# Fitting a helical minibinder to a transposase

A surface that mixes oily patches with charges sets a binder a chemical problem: it must cover the nonpolar side chains without stranding the charged ones away from water or a partner. This site, on an IS116/IS110/IS902 family transposase from Bacillota, is such a surface, with mostly helical walls bearing isoleucines and tyrosines among lysines and glutamates.

Target sequence: MELQQTIALIQVYQQQIEEIESEINELMSKIDSPITSVPGIANKMAAVIISETNNFKDFNSAEQVLAYAGLDPSVYQSGQLTSTHSKMVKRGSKYLRYAIFNATKYVCHWDSTFNAYLAKKRAEGKPYNVAVSHAAKKLTRVLFHLVKANVAFIPLA

Starting binder, 65 residues: MPKSPEQKAREKRRFILRLLLSLIKEYYIDVLANPDDFASPEAFEREIADAERDIAEAEAELAAL

Here is the predicted structure of the unmutated complex.
């Protein structure tokens, strides 16, 4: 792909991303969710997570959320989840996966405990995206707890 | 003039699809900028292709509203 074509596409996408940002912020200002208390989770990611899980009401455990999102490292390929679950599970899992995975990258940057966890997984020799997937499992469990208990995130120093 | 329930539902679904597209496009840009995050060039290319397909699918759904 030519460099000029890639830059042009990125610029178009960046503009489209910016056009919805104020609408997302307005929507999220009306929602009091513990998810937004986690440093690095932007309103867009929180909105997708809430929407895709029905604010975690559809789930009885963090493991169910992980399976639905396709973030369980023991389950290779999203196709395996697709073959064993409904069409709804298939469609919802990739959007939730995008939101949690992307949020995890930011949380690992802004929260010292998640940063150290990512660094530990990287030191074990894992590729970055694999290390992030492990941190995403940890983040998902945290988010599930925060929402179910209705408590804000408390960072560890 | 007040909007019908059907028009309200369509507008809500349109917003949700725009939200999802914004998320996938942000992810796509991040992947493009970080090819070294992947175990191999093949893993990187597969992730790019998957994101492009998911964007196209979501845009088609949005256009059909």
């Amino acid at each position: 792909m030519e460099l000029q074509q890639t830059i042009a596409l990125i610029q178009v996408y960046q503009q489209q991303i910016e056009e919805i940002e104020s609408e997302i912020n307005e929507l999220m200002s009306k929602i009091d969710s513990p998810i937004t208390s986690v440093p690095g989770i932007a309103n867009k990611m929180a909105a997708v997570i809430i929407s895709e899980t029905n604010n975690f009401k559809d789930f009885n455990s963090a493991e169910q959320v992980l399976a639905y999102a396709g973030l369980d490292p023991s389950v290779y390929q999203s196709g395996q989840l697709t073959s064993t679950h409904s069409k709804m599970v298939k469609r919802g899992s990739k959007y939730l996966r995008y939101a949690i995975f992307n949020a995890t990258k930011y949380v690992c940057h802004w929260d010292s405990t998640f940063n150290a966890y990512l660094a530990k997984k990287r030191a074990e020799g894992k590729p970055y995206n694999v290390a992030v997937s492990h941190a995403a499992k940890k983040l998902t469990r945290v988010l599930f707890h925060l929402v179910k208990a209705n408590v804000a995130f408390i960072p560890l120093a | 003039m007040p909007k019908s329930p059907e028009q309200k539902a369509r507008e809500k679904r349109r917003f949700i699809l725009r939200l999802l597209l914004s998320l996938i496009k942000e992810y796509y840009i991040d992947v493009l900028a970080n090819p070294d995050d992947f175990a191999s060039p093949e893993a990187f290319e597969r992730e790019i292709a998957d994101a492009e397909r998911d964007i196209a699918e979501a845009e088609a759904e949005l256009a059909a509203l």

All structures and binding outcomes described here came from computation rather than measurement. Each mutant was made from, and compared with, the incumbent, meaning the best design so far. Swaps always refer to binder residues.

## Leu20Trp

Predicted binding was essentially unchanged by Leu20Trp. In the binder's first helix, leucine had rested against target Val48 and Tyr95. Tryptophan instead hydrogen-bonded to target Glu52, and the binder shifted, perhaps trading nonpolar packing for a polar contact of similar worth.

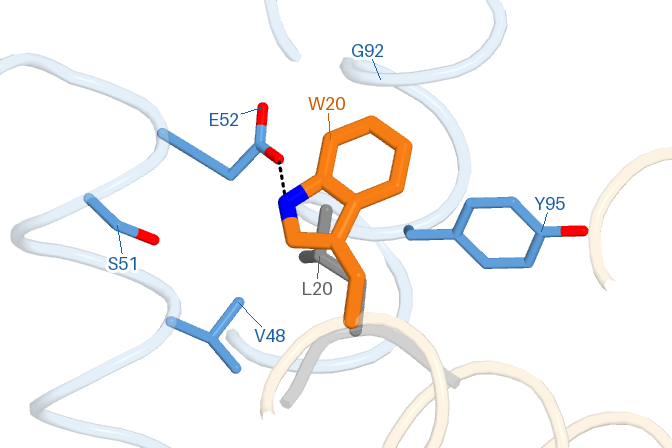
Leu20Trp near target Val48, Glu52 and Tyr95, with the old side chain gray, the new one orange and target residues blue. Dashes in these pictures mark polar contacts in a single prediction; some don't hold up in repeat predictions, and the text doesn't count them.

## Ser22Asp

Ser22Asp was predicted to diminish binding. This first-helix serine had hydrogen-bonded to target Lys44, and aspartate formed a salt bridge there instead. It also lay against target Ile17, near Glu21, so an oily, partly acidic setting may have cost the carboxylate more than the bridge repaid.

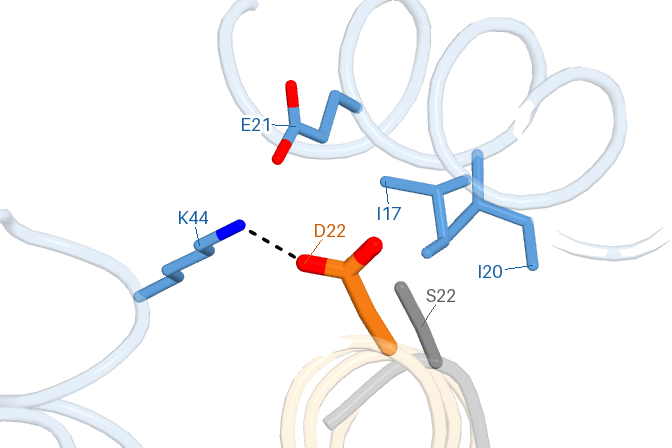
Ser22Asp with target Ile17, Ile20, Glu21 and Lys44.

## Ala39Pro

Predicted affinity decreased with Ala39Pro. Alanine, in the loop between the binder's helices, had touched target Pro127, whereas proline found no lasting partner. Its ring restricts the backbone and may have disturbed the loop's fit.

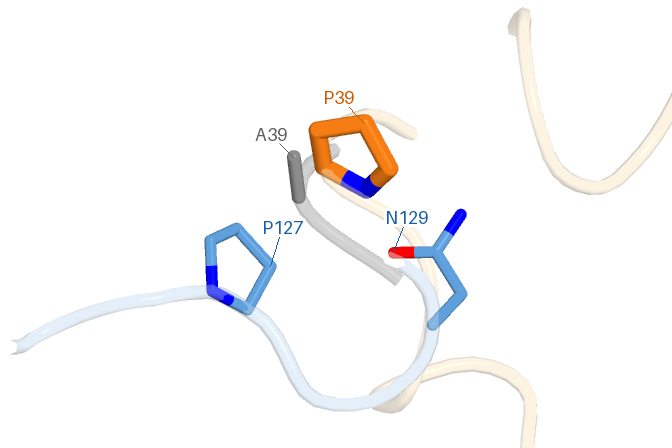
Ala39Pro with target Pro127 and Asn129.

## Leu23Met and Phe38Val

Together, Leu23Met and Phe38Val left predicted binding about level. Methionine kept leucine's contacts with target Val48, Tyr98 and Ala99 and added Met45 and Tyr95. In the loop, valine only grazed target Asn129, against which phenylalanine had packed. Either both swaps were tolerated or their effects cancelled.

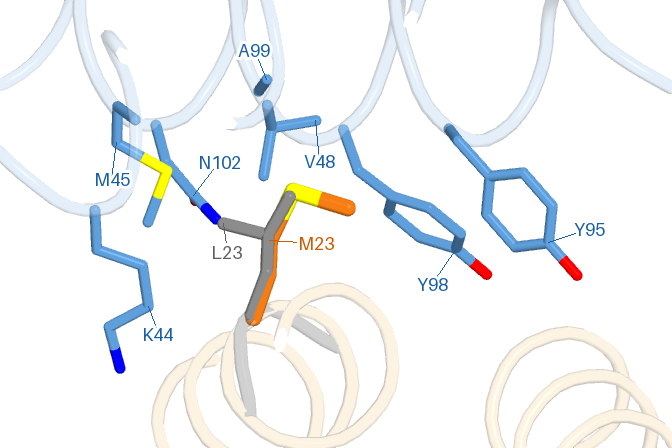
Leu23Met among target Met45, Val48, Tyr95, Tyr98 and Ala99.

## Asp50Arg and Asp54Glu

Asp50Arg with Asp54Glu sharply reduced predicted binding. On the second helix, Asp50 had hardly reached the target, but arginine brought a positive charge near target Arg97. Glu54 kept aspartate's hydrogen bond to target Tyr98 while losing its salt bridge to Lys94. Both changes plausibly suited this basic patch poorly, though neither was tested alone.

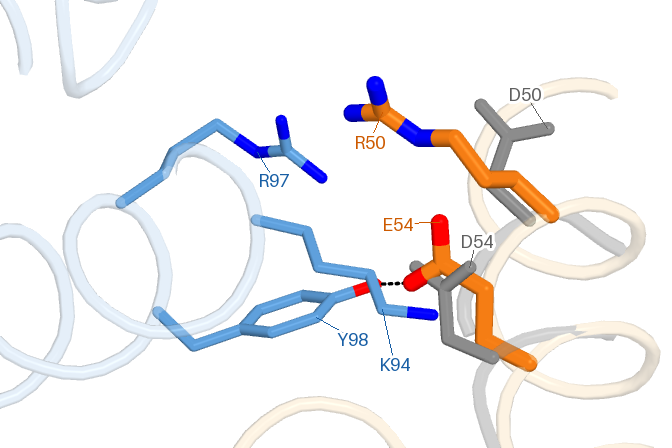
Asp50Arg and Asp54Glu with target Lys94, Arg97 and Tyr98.

## Glu47Gln

Predicted affinity increased with Glu47Gln. The second-helix glutamate had formed a salt bridge with target Arg97, while neutral glutamine merely brushed Tyr76. Elsewhere, binder Arg13 paired with target Glu52, and binder Phe15 and Ile16 reached target Met28 and Ser51, respectively. The local contacts did not explain the gain, although the binder may have seated better overall. This mutant became the incumbent.

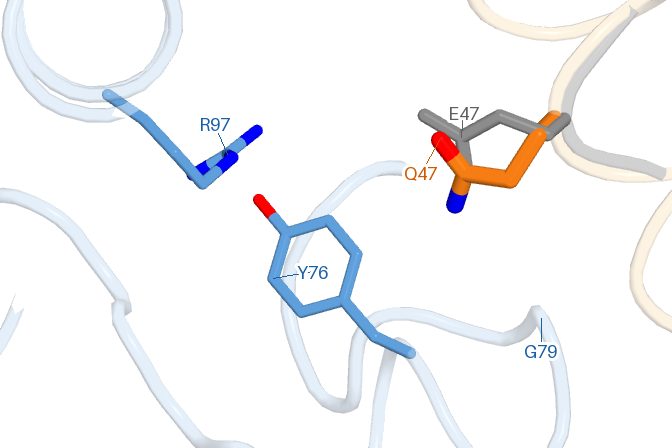
Glu47Gln with target Tyr76, Gly79 and Arg97.

## Ile16Val and Lys25Phe

Predicted binding fell steeply with the first-helix pair Ile16Val and Lys25Phe. The shorter valine lost target Ala47 and scarcely reached Ser51. Phenylalanine kept lysine's packing against target Tyr13 and Ile17 but could not reproduce its hydrogen bond to Gln16. Either loss could have mattered.

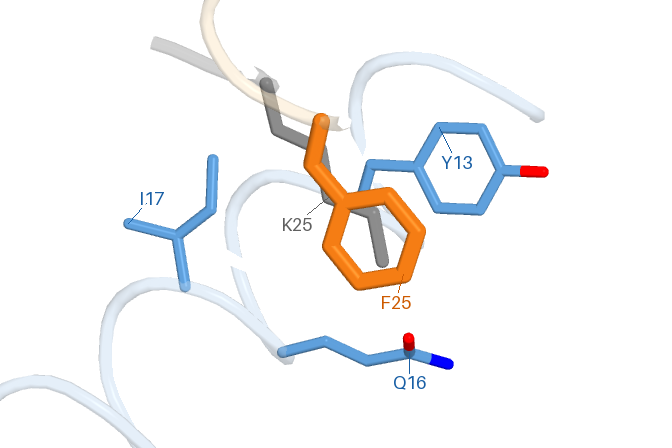
Lys25Phe with target Tyr13, Gln16 and Ile17.

## Arg18Lys

Arg18Lys made little difference to predicted affinity. Lysine preserved the salt bridge from the first helix to target Glu23, suggesting that either positive side chain could serve.

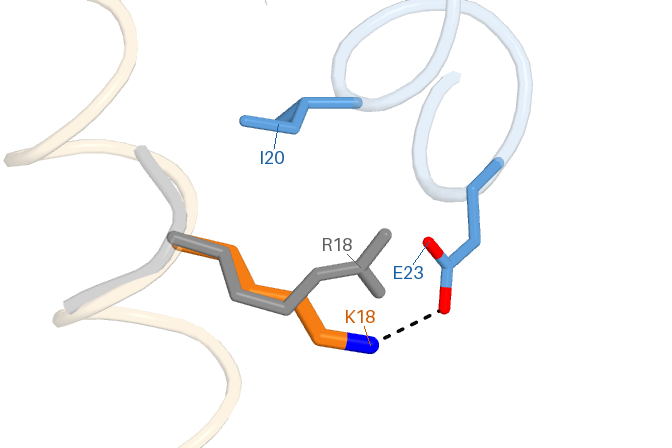
Arg18Lys with target Ile20 and Glu23.

## Leu20Met and Leu23Lys

Leu20Met plus Leu23Lys was predicted to diminish binding greatly. Met20 retained target Tyr95 and added Val48 and Tyr98. Lys23 lost leucine's packing on target Lys44, Val48, Ala99 and Asn102, as well as a backbone hydrogen bond to Asn102, and the binder moved. A charge in this largely nonpolar pocket was the likelier cause, though the pairing left that unproven.

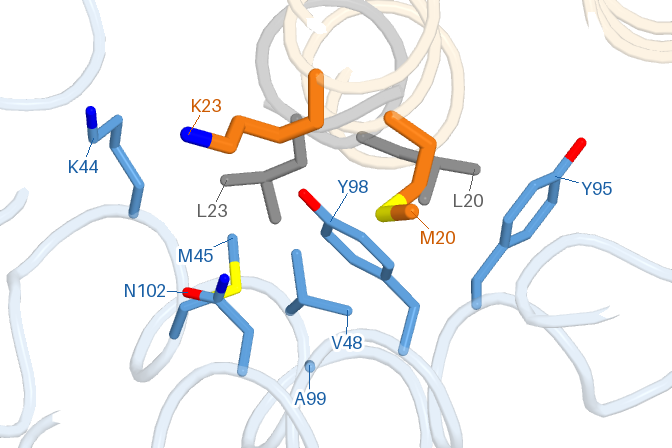
Leu20Met and Leu23Lys among target Met45, Val48, Tyr95, Tyr98, Ala99 and Asn102.

## Leu32Arg

With Leu32Arg, predicted binding held steady. Late in the first helix, arginine lay against target Thr6 and Ile10 just as leucine had. Its hydrocarbon stem probably supplied the packing while its charged tip stayed in water.

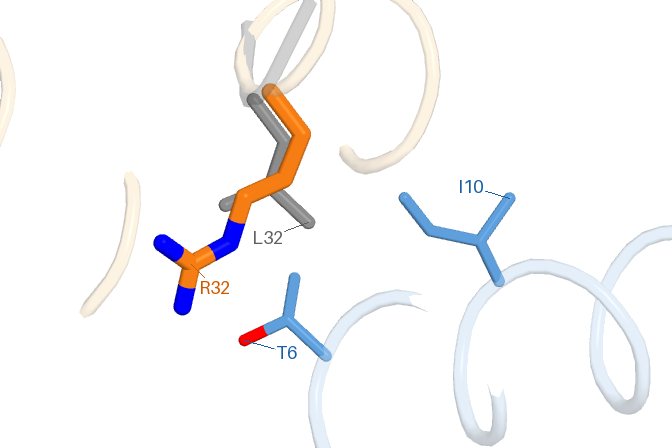
Leu32Arg with target Thr6 and Ile10.

## Tyr27Met and Ala58Asp

A large decrease in predicted affinity followed Tyr27Met and Ala58Asp. The first-helix tyrosine had packed against target Tyr98 and Phe101, and methionine kept only Tyr98. On the second helix, aspartate hydrogen-bonded to target Tyr95, which alanine had just skimmed. Lost aromatic packing, a poorly solvated carboxylate or both may have been responsible.

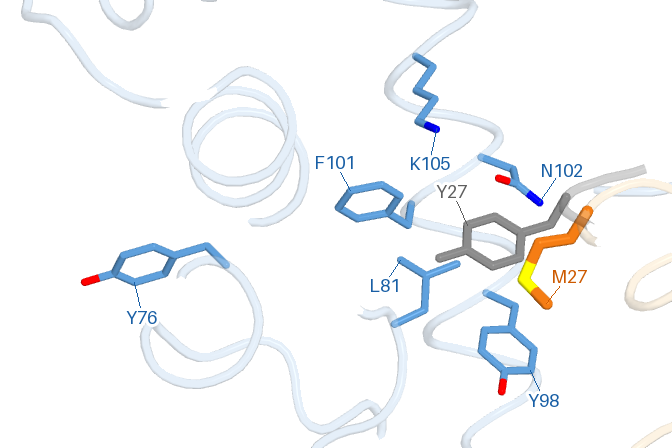
Tyr27Met with target Tyr98 and Phe101.

## Ile16Leu and Ile48Val

Predicted binding was about the same after Ile16Leu and Ile48Val. Leucine traded packing on target Ala47 and Ser51 for glancing contacts, while position 48, on the second helix, stayed clear of the target. Close packing at position 16 therefore seemed dispensable, casting more suspicion on Lys25Phe in the earlier pair.

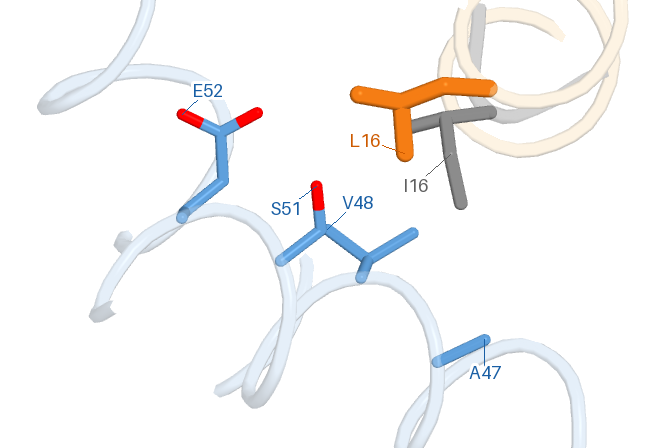
Ile16Leu with target Ala47, Val48, Ser51 and Glu52.

## Phe38Glu and Gln47Glu

Combining Phe38Glu with Gln47Glu strongly reduced predicted binding. The loop glutamate lost phenylalanine's contact with target Asn129. Glu47, unlike glutamine, formed a salt bridge with target Lys94, but the binder shifted and its Arg13 parted from target Glu52. The new ion pair evidently did not offset the losses.

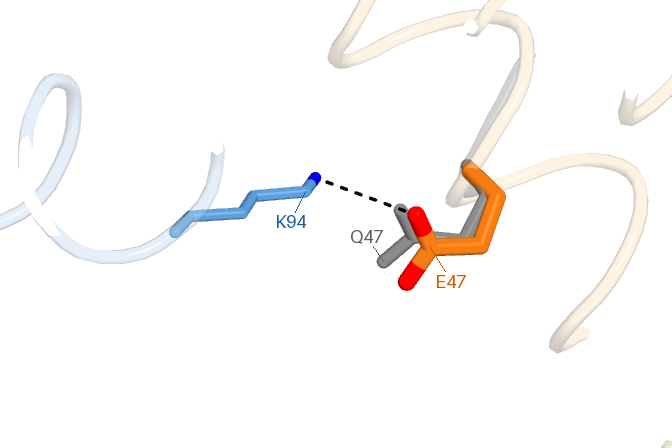
Gln47Glu with target Lys94, the old binder laid onto the new pose.

## Phe38Glu

Phe38Glu alone decreased predicted affinity. Contact with target Asn129 again disappeared and the binder shifted. Since valine had been tolerated here alongside Leu23Met, charge may have mattered more than the missing ring. The drop was milder than with Gln47Glu included, consistent with glutamine being preferable at position 47.

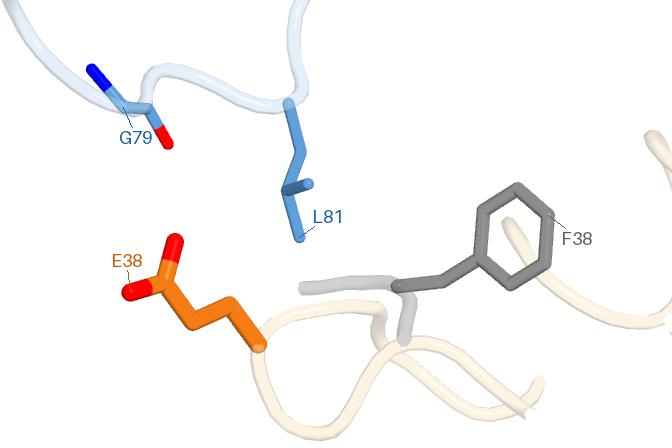
Phe38Glu with target Gly79 and Leu81, the old binder laid onto the new pose.

## Ile55Leu and Glu57Ala

Predicted binding was reduced by Ile55Leu with Glu57Ala, both on the second helix. Leucine maintained isoleucine's contact with target Tyr13, whereas alanine gave up the salt bridge to target Lys94. That was a plausible cause, but binder Ile29 also lost target Tyr13 and Gln14.

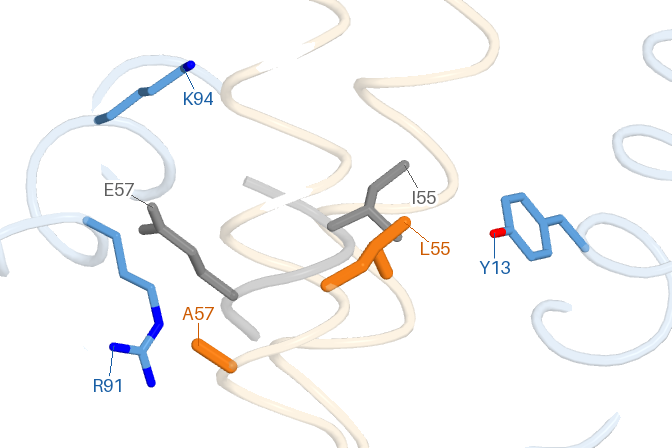
Ile55Leu and Glu57Ala with target Tyr13, Arg91 and Lys94.

## Leu23Val and Asp37Asn

Leu23Val with Asp37Asn was predicted to boost binding. Valine retained all of leucine's pocket contacts and added target Tyr98. In the loop, asparagine kept the backbone hydrogen bond to target Asn129 and now packed against it, though the backbone bond to Tyr128 was lost. A snugger pocket or a less acidic loop could have helped, and neither swap could claim the gain alone. Both joined Gln47 in the new incumbent.

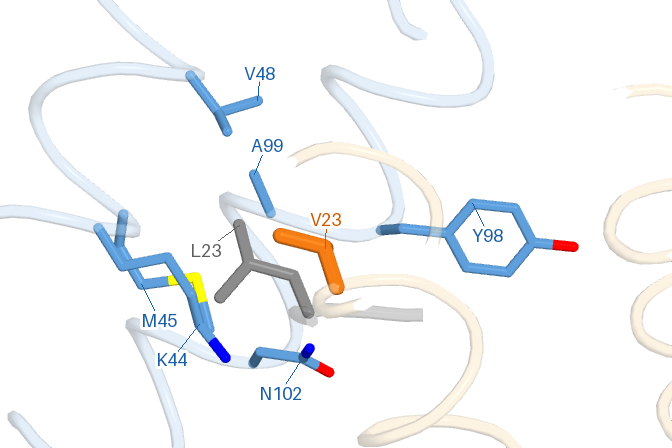
Leu23Val among target Lys44, Met45, Val48, Tyr98, Ala99 and Asn102.

## Asp30Gln and Leu32Lys

Predicted affinity decreased substantially with Asp30Gln and Leu32Lys in the first helix. Glutamine exchanged aspartate's salt bridge to target Lys105 for a hydrogen bond to Tyr106, and lysine touched target Thr6 in place of Ile10. Arginine's earlier tolerance at position 32 pointed toward the lost bridge, although arginine had kept the Ile10 contact.

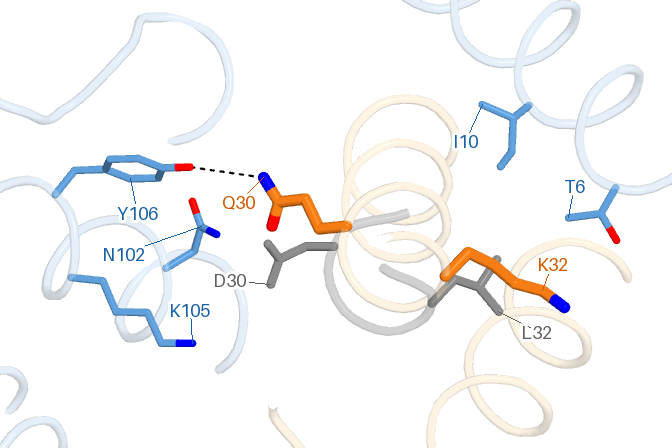
Asp30Gln and Leu32Lys with target Thr6, Ile10, Lys105 and Tyr106.

## Ala43Val

Ala43Val left predicted binding effectively unchanged. Early in the second helix, valine kept alanine's contact with target Ser78 and added Tyr76. Binder Arg46 and Gln47 lost hydrogen bonds to the nearby target backbone, possibly cancelling the extra packing.

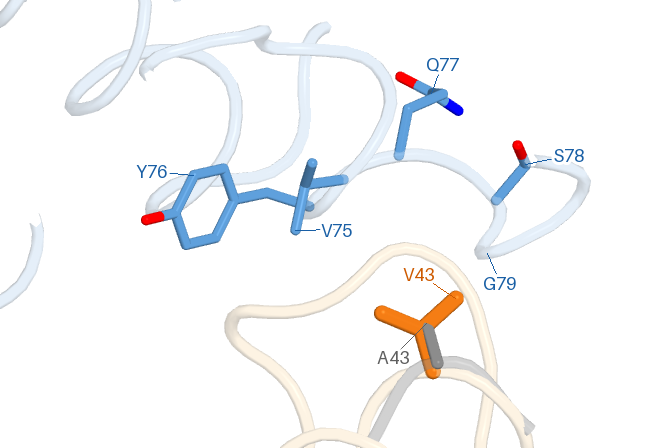
Ala43Val with target Tyr76, Gln77, Ser78 and Gly79.

## Ala43Leu and Glu57Lys

Ala43Leu and Glu57Lys together were predicted to diminish binding severely. Leucine left target Ser78 for Leu81, Thr82 and Ser83 as the binder shifted. Lys57 forfeited the salt bridge to target Lys94 and only skirted Arg91. Reversing a charge beside these basic residues was probably costly, and leucine's bulk may have contributed.

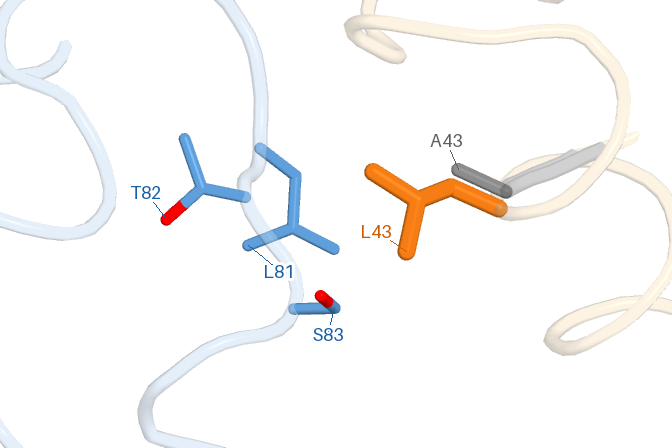
Ala43Leu with target Leu81, Thr82 and Ser83, the old binder laid onto the new pose.

## The resulting design

The best design carried Leu23Val, Asp37Asn and Glu47Gln. Its predicted binding was greatly improved over the start, and its interface was modelled with confidence. In this structure, binder Gln47 hydrogen-bonded to the backbone of target Gly79.

Final sequence: MPKSPEQKAREKRRFILRLLLSVIKEYYIDVLANPDNFASPEAFERQIADAERDIAEAEAELAAL

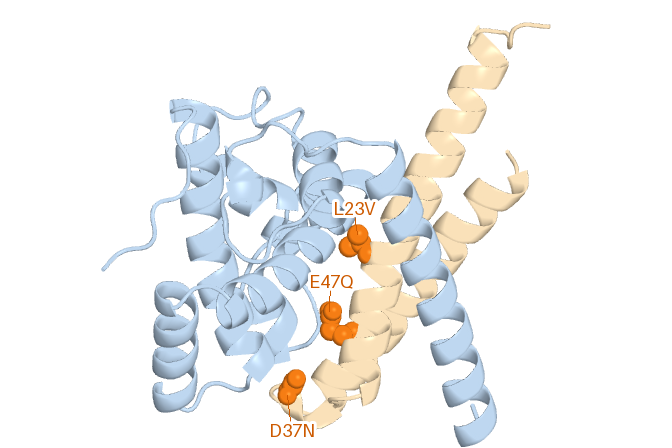
The final complex, with the target pale blue, the binder pale orange and side chains that differ from the start as orange spheres.

## What this target wants from a binder

The predictions favored a first helix with a nonpolar face. Binder Phe15 and Leu19 covered target Ile20 and Ile24, while binder Leu20, Val23, Ile24 and Tyr27 met the surface running from target Met45 and Val48 to Tyr95, Tyr98 and Phe101. Position 23 appeared to need an uncharged, nonpolar side chain, and the best design kept an aromatic ring at 27.

Around this core, the favored binder had a positive charge at 18 for target Glu23, serine at 22 for target Lys44, and lysine at 25 for target Gln16. Its acidic Asp30 met target Lys105, and its Asp54 and Glu57 met target Lys94. The evidence for positions 25, 27, 30, 54 and 57 came from paired swaps and was less certain. In the loop, the predictions favored retaining a nonpolar residue at 38 and alanine at 39. Positions 20, 32 and 43 allowed some variation.

The predictions argued against aspartate at 22, glutamate at 38 or 47 and proline at 39, and more tentatively against positive charges at 23, 50 or 57. An added salt bridge was no guarantee of higher predicted affinity: at both 22 and 47, the neutral polar side chain was favored over an acid that formed one.